The target is the glycine cleavage system H protein from Flavobacteriaceae.

Target sequence: MLQVPKNRYYTKDHLWLQKIGIYDFYVGITDFGQKELGTIDLIELTPKKKLLKEGTSWGVVYGINNILNLMTPFDCVILERNEELQKHITYINTAPYKYWFAILSSKIETASLLTYQEYKELTQ

Starting nanobody, numbered sequentially rather than by an antibody scheme: QVQLQESGGGLVQAGGSLRLSCAASGNSISDYVIGWYRQAPGKEREFVAAIKDDGSPVYADSVKGRFTISRDNAKNTVYLQMNSLKPEDTAVYYCASSNNGYWGQGTQVTVSS

A model of the two together, with the target as the first chain:
Amino acid sequence: MLQVPKNRYYTKDHLWLQKIGIYDFYVGITDFGQKELGTIDLIELTPKKKLLKEGTSWGVVYGINNILNLMTPFDCVILERNEELQKHITYINTAPYKYWFAILSSKIETASLLTYQEYKELTQ
Amino acid sequence: QVQLQESGGGLVQAGGSLRLSCAASGNSISDYVIGWYRQAPGKEREFVAAIKDDGSPVYADSVKGRFTISRDNAKNTVYLQMNSLKPEDTAVYYCASSNNGYWGQGTQVTVSS
């Protein structure tokens, strides 16, 4: 069964965002995204760039069934990358909403992101 | 919808070289991450190399320094240059595009000792 938690925002490119401060979000890949990938072999996050422009890639996830390009959801500052991801790669398949990839900061209005309902409709 | 066709496989002795091609039709490859995977008999498919939409490459540790991925946007084709081949590189090689989910028939690479 596909999980889509109600307390997060989503993008059409299979990211989830969880607000953790006034401008700050955890970001990771959705359950749909990890299922499309299958077993994940490698995660590559764009090195040390702090400023991200909407629509550009900030990383790539390579699974046995698919490649998921991590698209920047809005103009933002990347505050932190989860340096432990590669060591715990299998947990992304089993608990995708627990294991964040990065912390992003932006003054974006959350209304511009997909709700859980909109994301469920997109992936079905 | 991107359609991908692999070619360039064959039989080669250890230490030799081959160049694989991944020709795309339908859409331009410049908008996608294009990757190479391989699958040996009785083993799971594994990542080999990819070239990102910004042109930068990424390699699995097992092939770094020996394989080079490149793209030719005019021919809508991605290449995998495989040097210093080892028997462990024997596999069917597949190319795939980001978010597409399509896999071709692949191209067989056989490295004899």

All structures and outcomes here are computed predictions, and none has been tested in the laboratory.

The first variant swaps the binder's Val33 to Asp in CDR1, where the valine rests against the target's Val60 and Ile67. It is predicted to bind far worse than the starting design, and the model cannot place it on the target with confidence. A carboxylate pressed against two hydrophobic side chains would probably lose its water without gaining a partner.

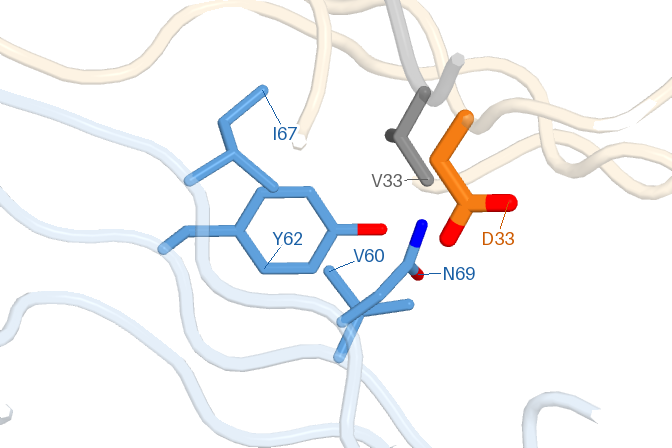
Val33 to Asp near Val60, Tyr62, Ile67 and Asn69, with the old side chain in gray, the new one in orange and the target's residues in blue. Dashes in these pictures mark polar contacts in a single prediction; some don't hold up in repeat predictions, and the text doesn't count them.

The starting design remains the incumbent, the best design so far, and next receives Gly35 to Val in CDR1 and Asp53 to Thr in CDR2. The original residues only graze the target's Ile67 and Asn69, respectively. Predicted binding is much worse, with no reliable pose. A branched side chain may fit poorly where glycine sat, but the two swaps cannot be judged separately.

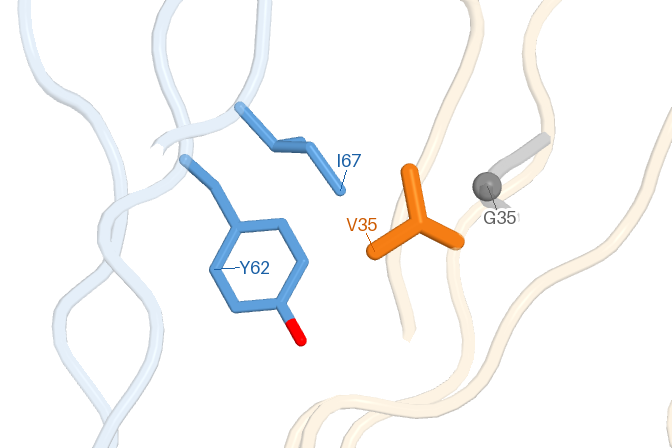
Gly35 to Val, with the target's Tyr62 and Ile67.

Another variant combines Gly35 to Arg, beside the target's Ile67, with Asn99 to Ser in CDR3. Asn99 forms a main-chain hydrogen bond with the backbone of that same isoleucine. The pair is predicted to bind far worse, and its placement is uncertain. Serine could in principle keep a backbone bond, so the cause may be the long, charged arginine, the missing amide side chain, or both.

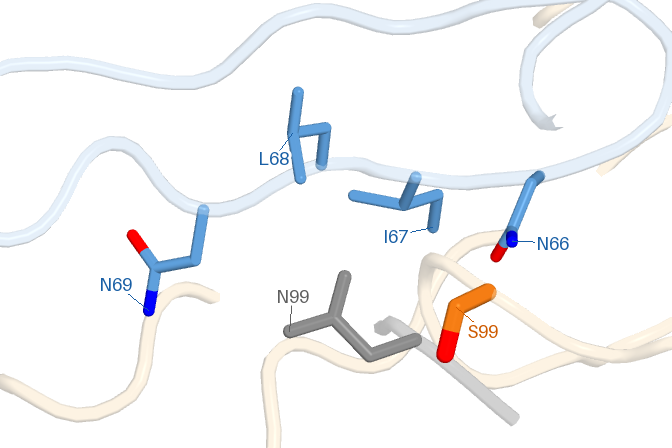
Asn99 to Ser, overlaid on the earlier design's pose, with the target's Asn66, Ile67, Leu68 and Asn69.

Lys52 to Leu is then paired with Asn99 to Pro. Lys52, in CDR2, makes a salt bridge with the target's Glu44, while Asn99 supplies the backbone bond to Ile67. The result is a large drop in predicted binding and no dependable pose. Either swap could be responsible: leucine cannot form a salt bridge, and proline constrains the loop and has no backbone NH to donate.

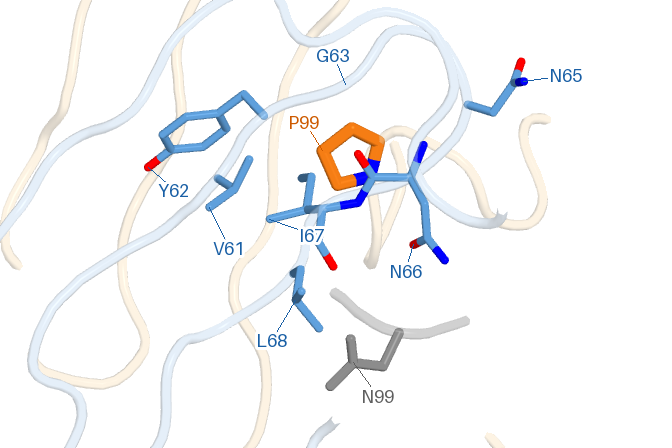
Asn99 to Pro, overlaid on the earlier design's pose, with the target's Val61, Tyr62, Gly63 and Asn65 through Leu68.

Val33 to Ile and Gly35 to Met together alter the CDR1 residues that face the target's Val60 and Ile67, the valine touching both and the glycine just reaching Ile67. This variant is predicted to bind much worse, and no convincing complex emerges. Both replacements are hydrophobic, like the patch they face, so their combined bulk is a plausible cause.

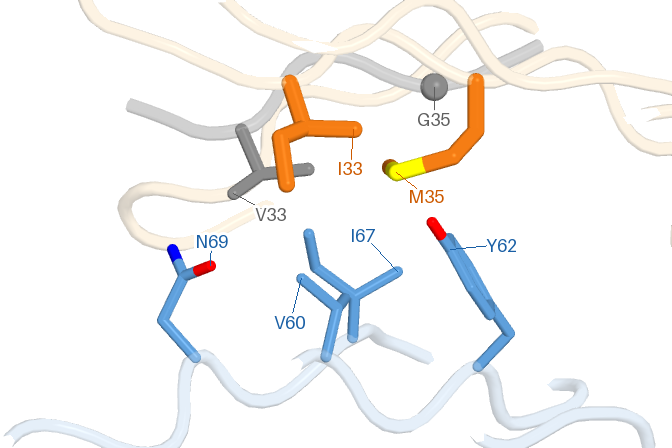
Val33 to Ile and Gly35 to Met, with the target's Val60, Tyr62, Ile67 and Asn69.

In CDR2, Val58 to Phe replaces a residue that lies against the target's Tyr62. The variant is predicted to bind far worse and has no trustworthy pose. Aromatic rings often pack well together, but a rigid ring may not fit at the angle this site allows.

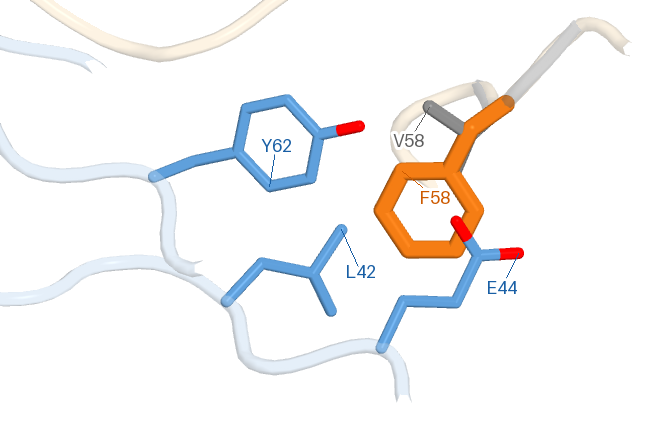
Val58 to Phe, overlaid on the earlier design's pose, with the target's Leu42, Glu44 and Tyr62.

Lys52 to Asn changes only the binder's side of the salt bridge with the target's Glu44. Predicted binding is worse, and the pose is again uncertain. Asparagine is polar but shorter and uncharged, which suggests that polarity alone cannot replace lysine's reach and positive charge.

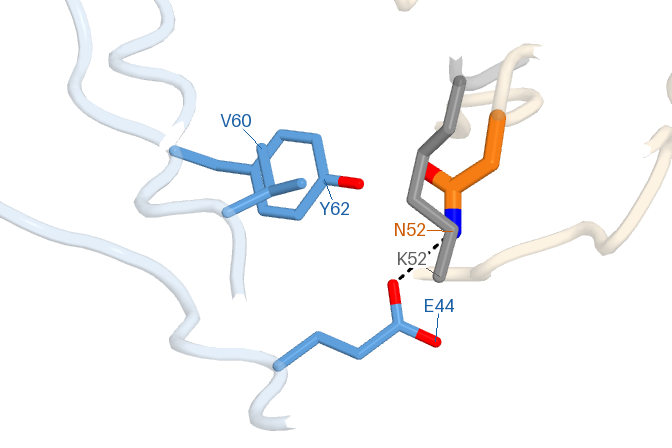
Lys52 to Asn, with the target's Glu44, Val60 and Tyr62.

Asn99 to His is also tried alone, at the point where CDR3 bonds to the backbone of the target's Ile67. The model predicts far worse binding and settles on no clear arrangement. The backbone contact does not explain this, since histidine has the same main-chain groups, so the shape or hydrogen bonding of the asparagine side chain probably matters too.

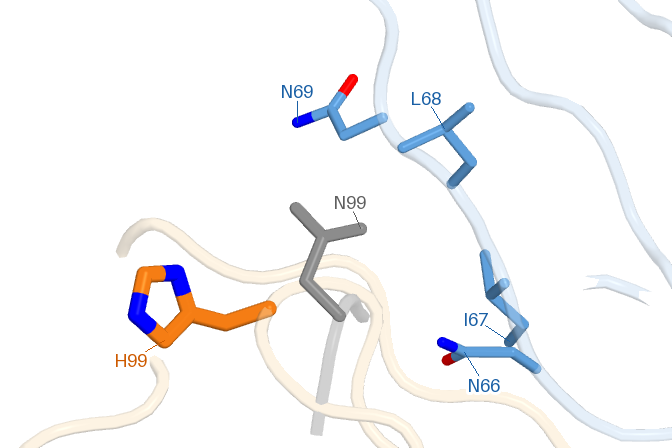
Asn99 to His, with the target's Asn66, Ile67, Leu68 and Asn69.

One position earlier in CDR3, Ser98 to Arg replaces a small residue nestled against the target's Ile67. This variant is predicted to bind much worse, without a credible pose. Arginine's length and charge may keep the loop from lying close to the target's strand.

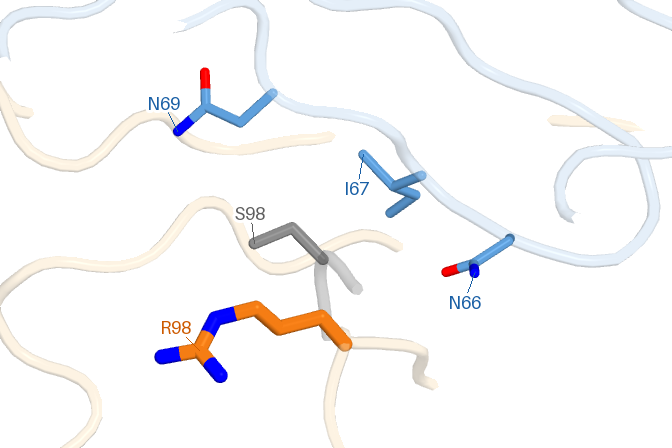
Ser98 to Arg, overlaid on the earlier design's pose, with the target's Asn66, Ile67 and Asn69.

Val33 to Phe returns to the binder's contact with the target's Val60 and Ile67. Predicted binding falls sharply, and the variant cannot be positioned reliably. Because phenylalanine keeps the site hydrophobic, its size is the likelier problem.

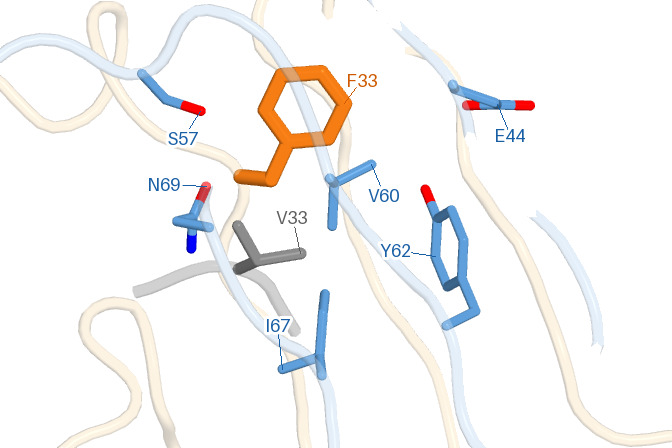
Val33 to Phe, with the target's Glu44, Ser57, Val60, Tyr62, Ile67 and Asn69.

The next variant joins Val58 to Trp with Gly101 to Gln. The valine touches the target's Tyr62, and the glycine, in CDR3, only brushes Asn66. Together the swaps are predicted to bind far worse, leaving the pose unresolved. This agrees with the effect of phenylalanine at position 58, although losing a flexible glycine could also contribute.

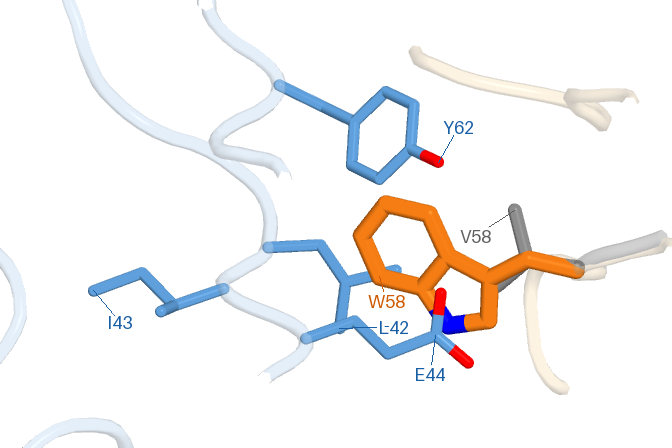
Val58 to Trp, overlaid on the earlier design's pose, with the target's Leu42, Ile43, Glu44 and Tyr62.

Gly35 to Pro and Val58 to Lys act on the faint contact with the target's Ile67 and the packing against Tyr62. The variant is predicted to bind better and becomes the incumbent, carrying both swaps forward. Pro35 now sits against Ile67, Lys58 lies on Tyr62, and the pose shifts. The binder's Tyr32 gains contacts with the target's Asn69 and Met71, and its Asp31 with Thr56. Meanwhile the binder's Arg45 loses its hydrogen bonds to Asn65 and the Ile64 backbone, and its Ala50 leaves Tyr62. Proline's compact ring may fill a small gap, while lysine's flexible chain may suit the tyrosine ring, but this variant cannot divide the credit.

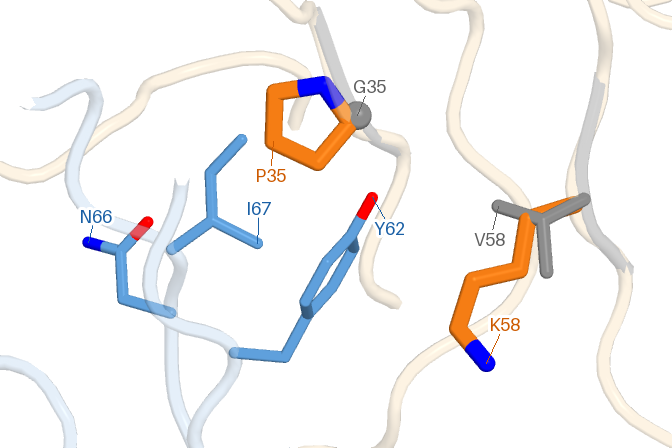
Gly35 to Pro and Val58 to Lys, with the previous binder overlaid on the new pose, beside the target's Tyr62, Asn66 and Ile67.

Val33 to Thr is made in this new background, where the valine touches the target's Val60 and Ile67 and bonds through its backbone to Asn69. Predicted binding is better, so this variant takes over as the incumbent. Thr33 keeps all three contacts, while the binder's Asp31 loses its contact with the target's Thr56. Threonine's valine-like shape probably preserves the fit, but the contacts do not explain the gain.

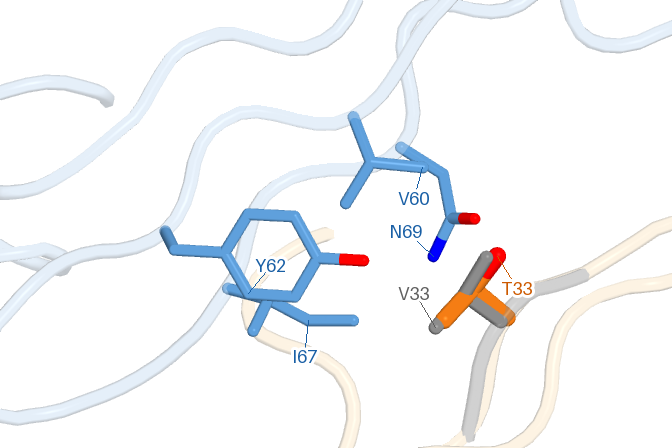
Val33 to Thr, with the target's Val60, Tyr62, Ile67 and Asn69.

Lys58 to Val restores the original residue at the position where lysine lies on the target's Tyr62. The variant is predicted to bind far worse than the incumbent. Valine now scarcely reaches the tyrosine, and the binder's framework residue Phe47 loses its own contact with it. Lys58 therefore matters in this background, probably because it spans a distance that valine cannot in the shifted pose.

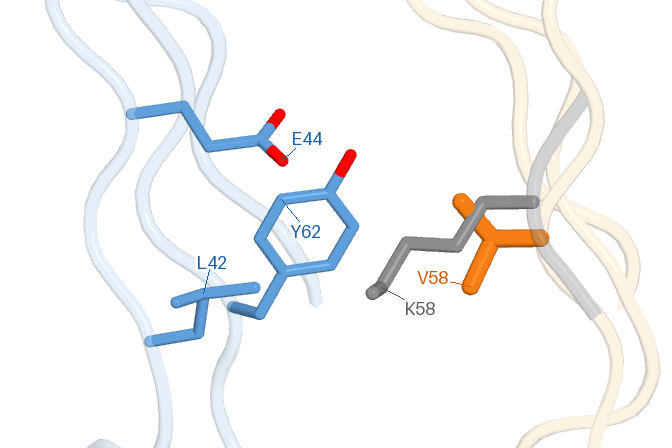
Lys58 to Val, with the target's Leu42, Glu44 and Tyr62.

Asn100 to Phe alters a CDR3 residue that makes no consistent contact with the target. It is predicted to bind far better, and the variant becomes the incumbent. Phe100 makes no consistent contact either, but the binder's Ser97 gains a hydrogen bond to the target's Asn69. The effect may be indirect, with the phenylalanine favoring a loop shape that presents its neighbors well.

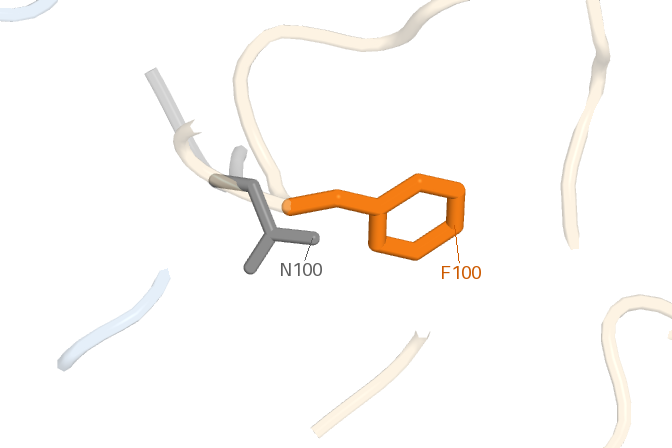
Asn100 to Phe, with no target residue near enough to be drawn.

Asn99 to Ala trims a residue that, in this incumbent, hydrogen bonds to the target's Asp13 and to both the side chain and backbone of Asn69, against which it also packs. Predicted binding is much worse. Ala99 holds no lasting contact, the binder's Ser97 loses its bond to Asn69, and Ser98 loses its bond to Asn66 and its backbone pairing with Ile67. The binder's Phe100 now meets the target's His14, Phe32 and Gly33, evidently without compensating. The asparagine's amide seems to anchor the whole loop.

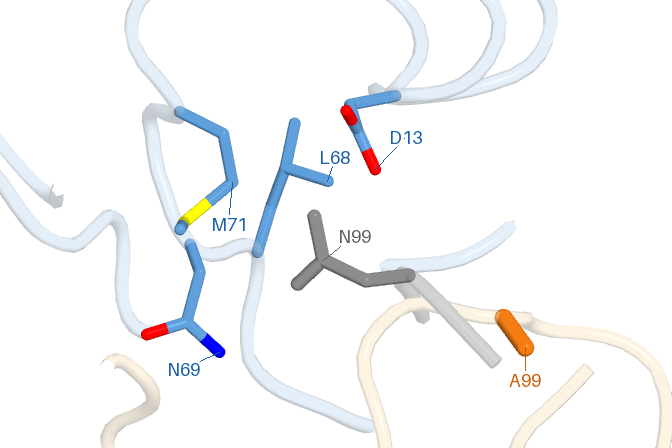
Asn99 to Ala, with the target's Asp13, Leu68, Asn69 and Met71.

Tyr32 to Asn and Ser98 to Gly are tried together. The tyrosine, in CDR1, covers the target's Asn69 and Met71, while the serine hydrogen bonds to Asn66 and the Ile67 backbone and touches Leu68. This variant is predicted to bind worse. Asn32 reaches only Asn69, and Gly98 pairs with the backbone of Asn69 instead of Ile67. The binder's Ser97 now bonds to Asn69 through its backbone, and Asn99 loses its bonds to Asp13 and the Asn69 backbone. New contacts form from Lys58 to the target's Leu42 and from Phe100 to His14. CDR3 appears to slip along the strand, though the lost ring at position 32 may share the blame.

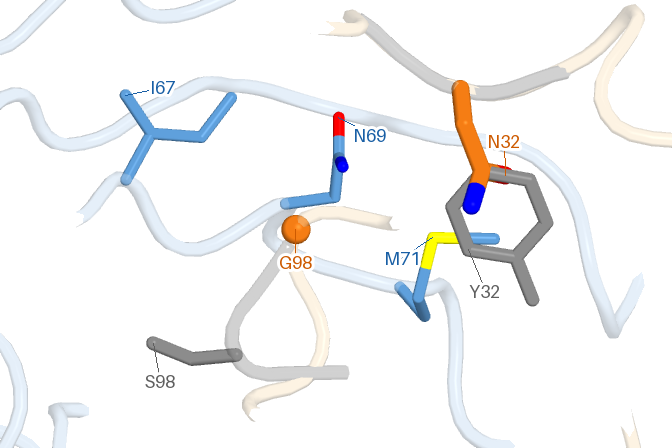
Tyr32 to Asn and Ser98 to Gly, with the previous binder overlaid on the new pose, beside the target's Ile67, Asn69 and Met71.

Asp31 to Lys and Tyr32 to Phe change two CDR1 neighbors. The aspartate skims the target's Gly55, Ser57 and Met71, and the tyrosine rests on Asn69 and Met71. Predicted binding is about the same, so the incumbent stays. Both new residues keep the old contacts. Unless opposing effects cancel, the charge at position 31 and the hydroxyl at position 32 seem to matter little.

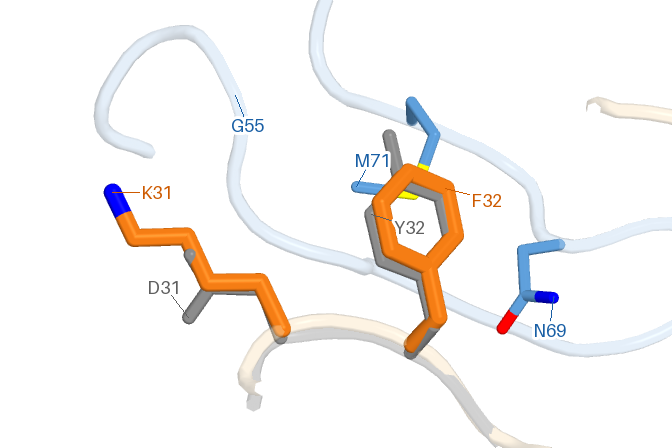
Asp31 to Lys and Tyr32 to Phe, with the target's Gly55, Asn69 and Met71.

The best design overall carries Val33 to Thr, Gly35 to Pro, Val58 to Lys and Asn100 to Phe. It is predicted to bind far better than the starting nanobody, and its interface is modelled with confidence.

Final sequence: QVQLQESGGGLVQAGGSLRLSCAASGNSISDYTIPWYRQAPGKEREFVAAIKDDGSPKYADSVKGRFTISRDNAKNTVYLQMNSLKPEDTAVYYCASSNFGYWGQGTQVTVSS

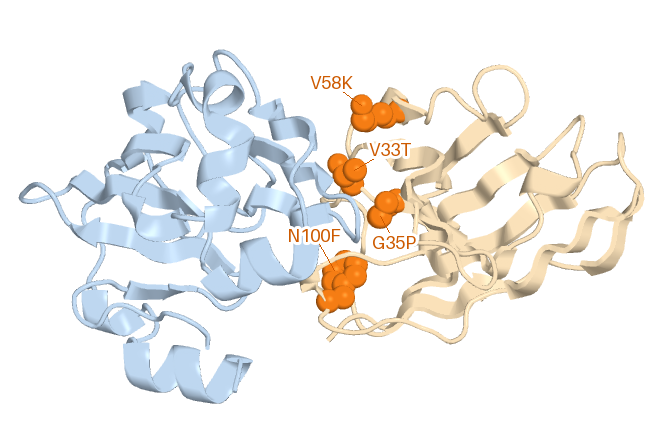
The whole final complex, with the target in pale blue, the binder in pale orange and the side chains that differ from the start as orange spheres.

The predictions favor a binder that lays CDR3 along the target's Asn66 to Asn69 and holds it there with small polar residues. Ser97 bonds to Asn69, Ser98 to Asn66 and the Ile67 backbone, and Asn99 to Asn69 and Asp13. Every variant that replaces Ser98 or Asn99 is predicted to bind worse, though several carry a second swap. Phenylalanine is favored over asparagine at position 100, apparently for an indirect reason.

Against the target's Val60 and Ile67, the predictions favor compact, uncharged side chains, with threonine at binder position 33 and proline at 35, although proline's contribution is never isolated. An aromatic ring at position 32 appears to suit Asn69 and Met71. In CDR2, lysine is favored twice, at 52 for the salt bridge with Glu44 and at 58 to lie on Tyr62. The framework completes the interface, with Phe47 on the target's Tyr62 and Tyr37, Arg45 and Trp103 around its Gly63 to Ile67 segment, though these positions are never varied. The predictions argue against a negative charge at position 33, aromatic bulk at 33 or 58, arginine at 98, and removing either lysine's charge and reach.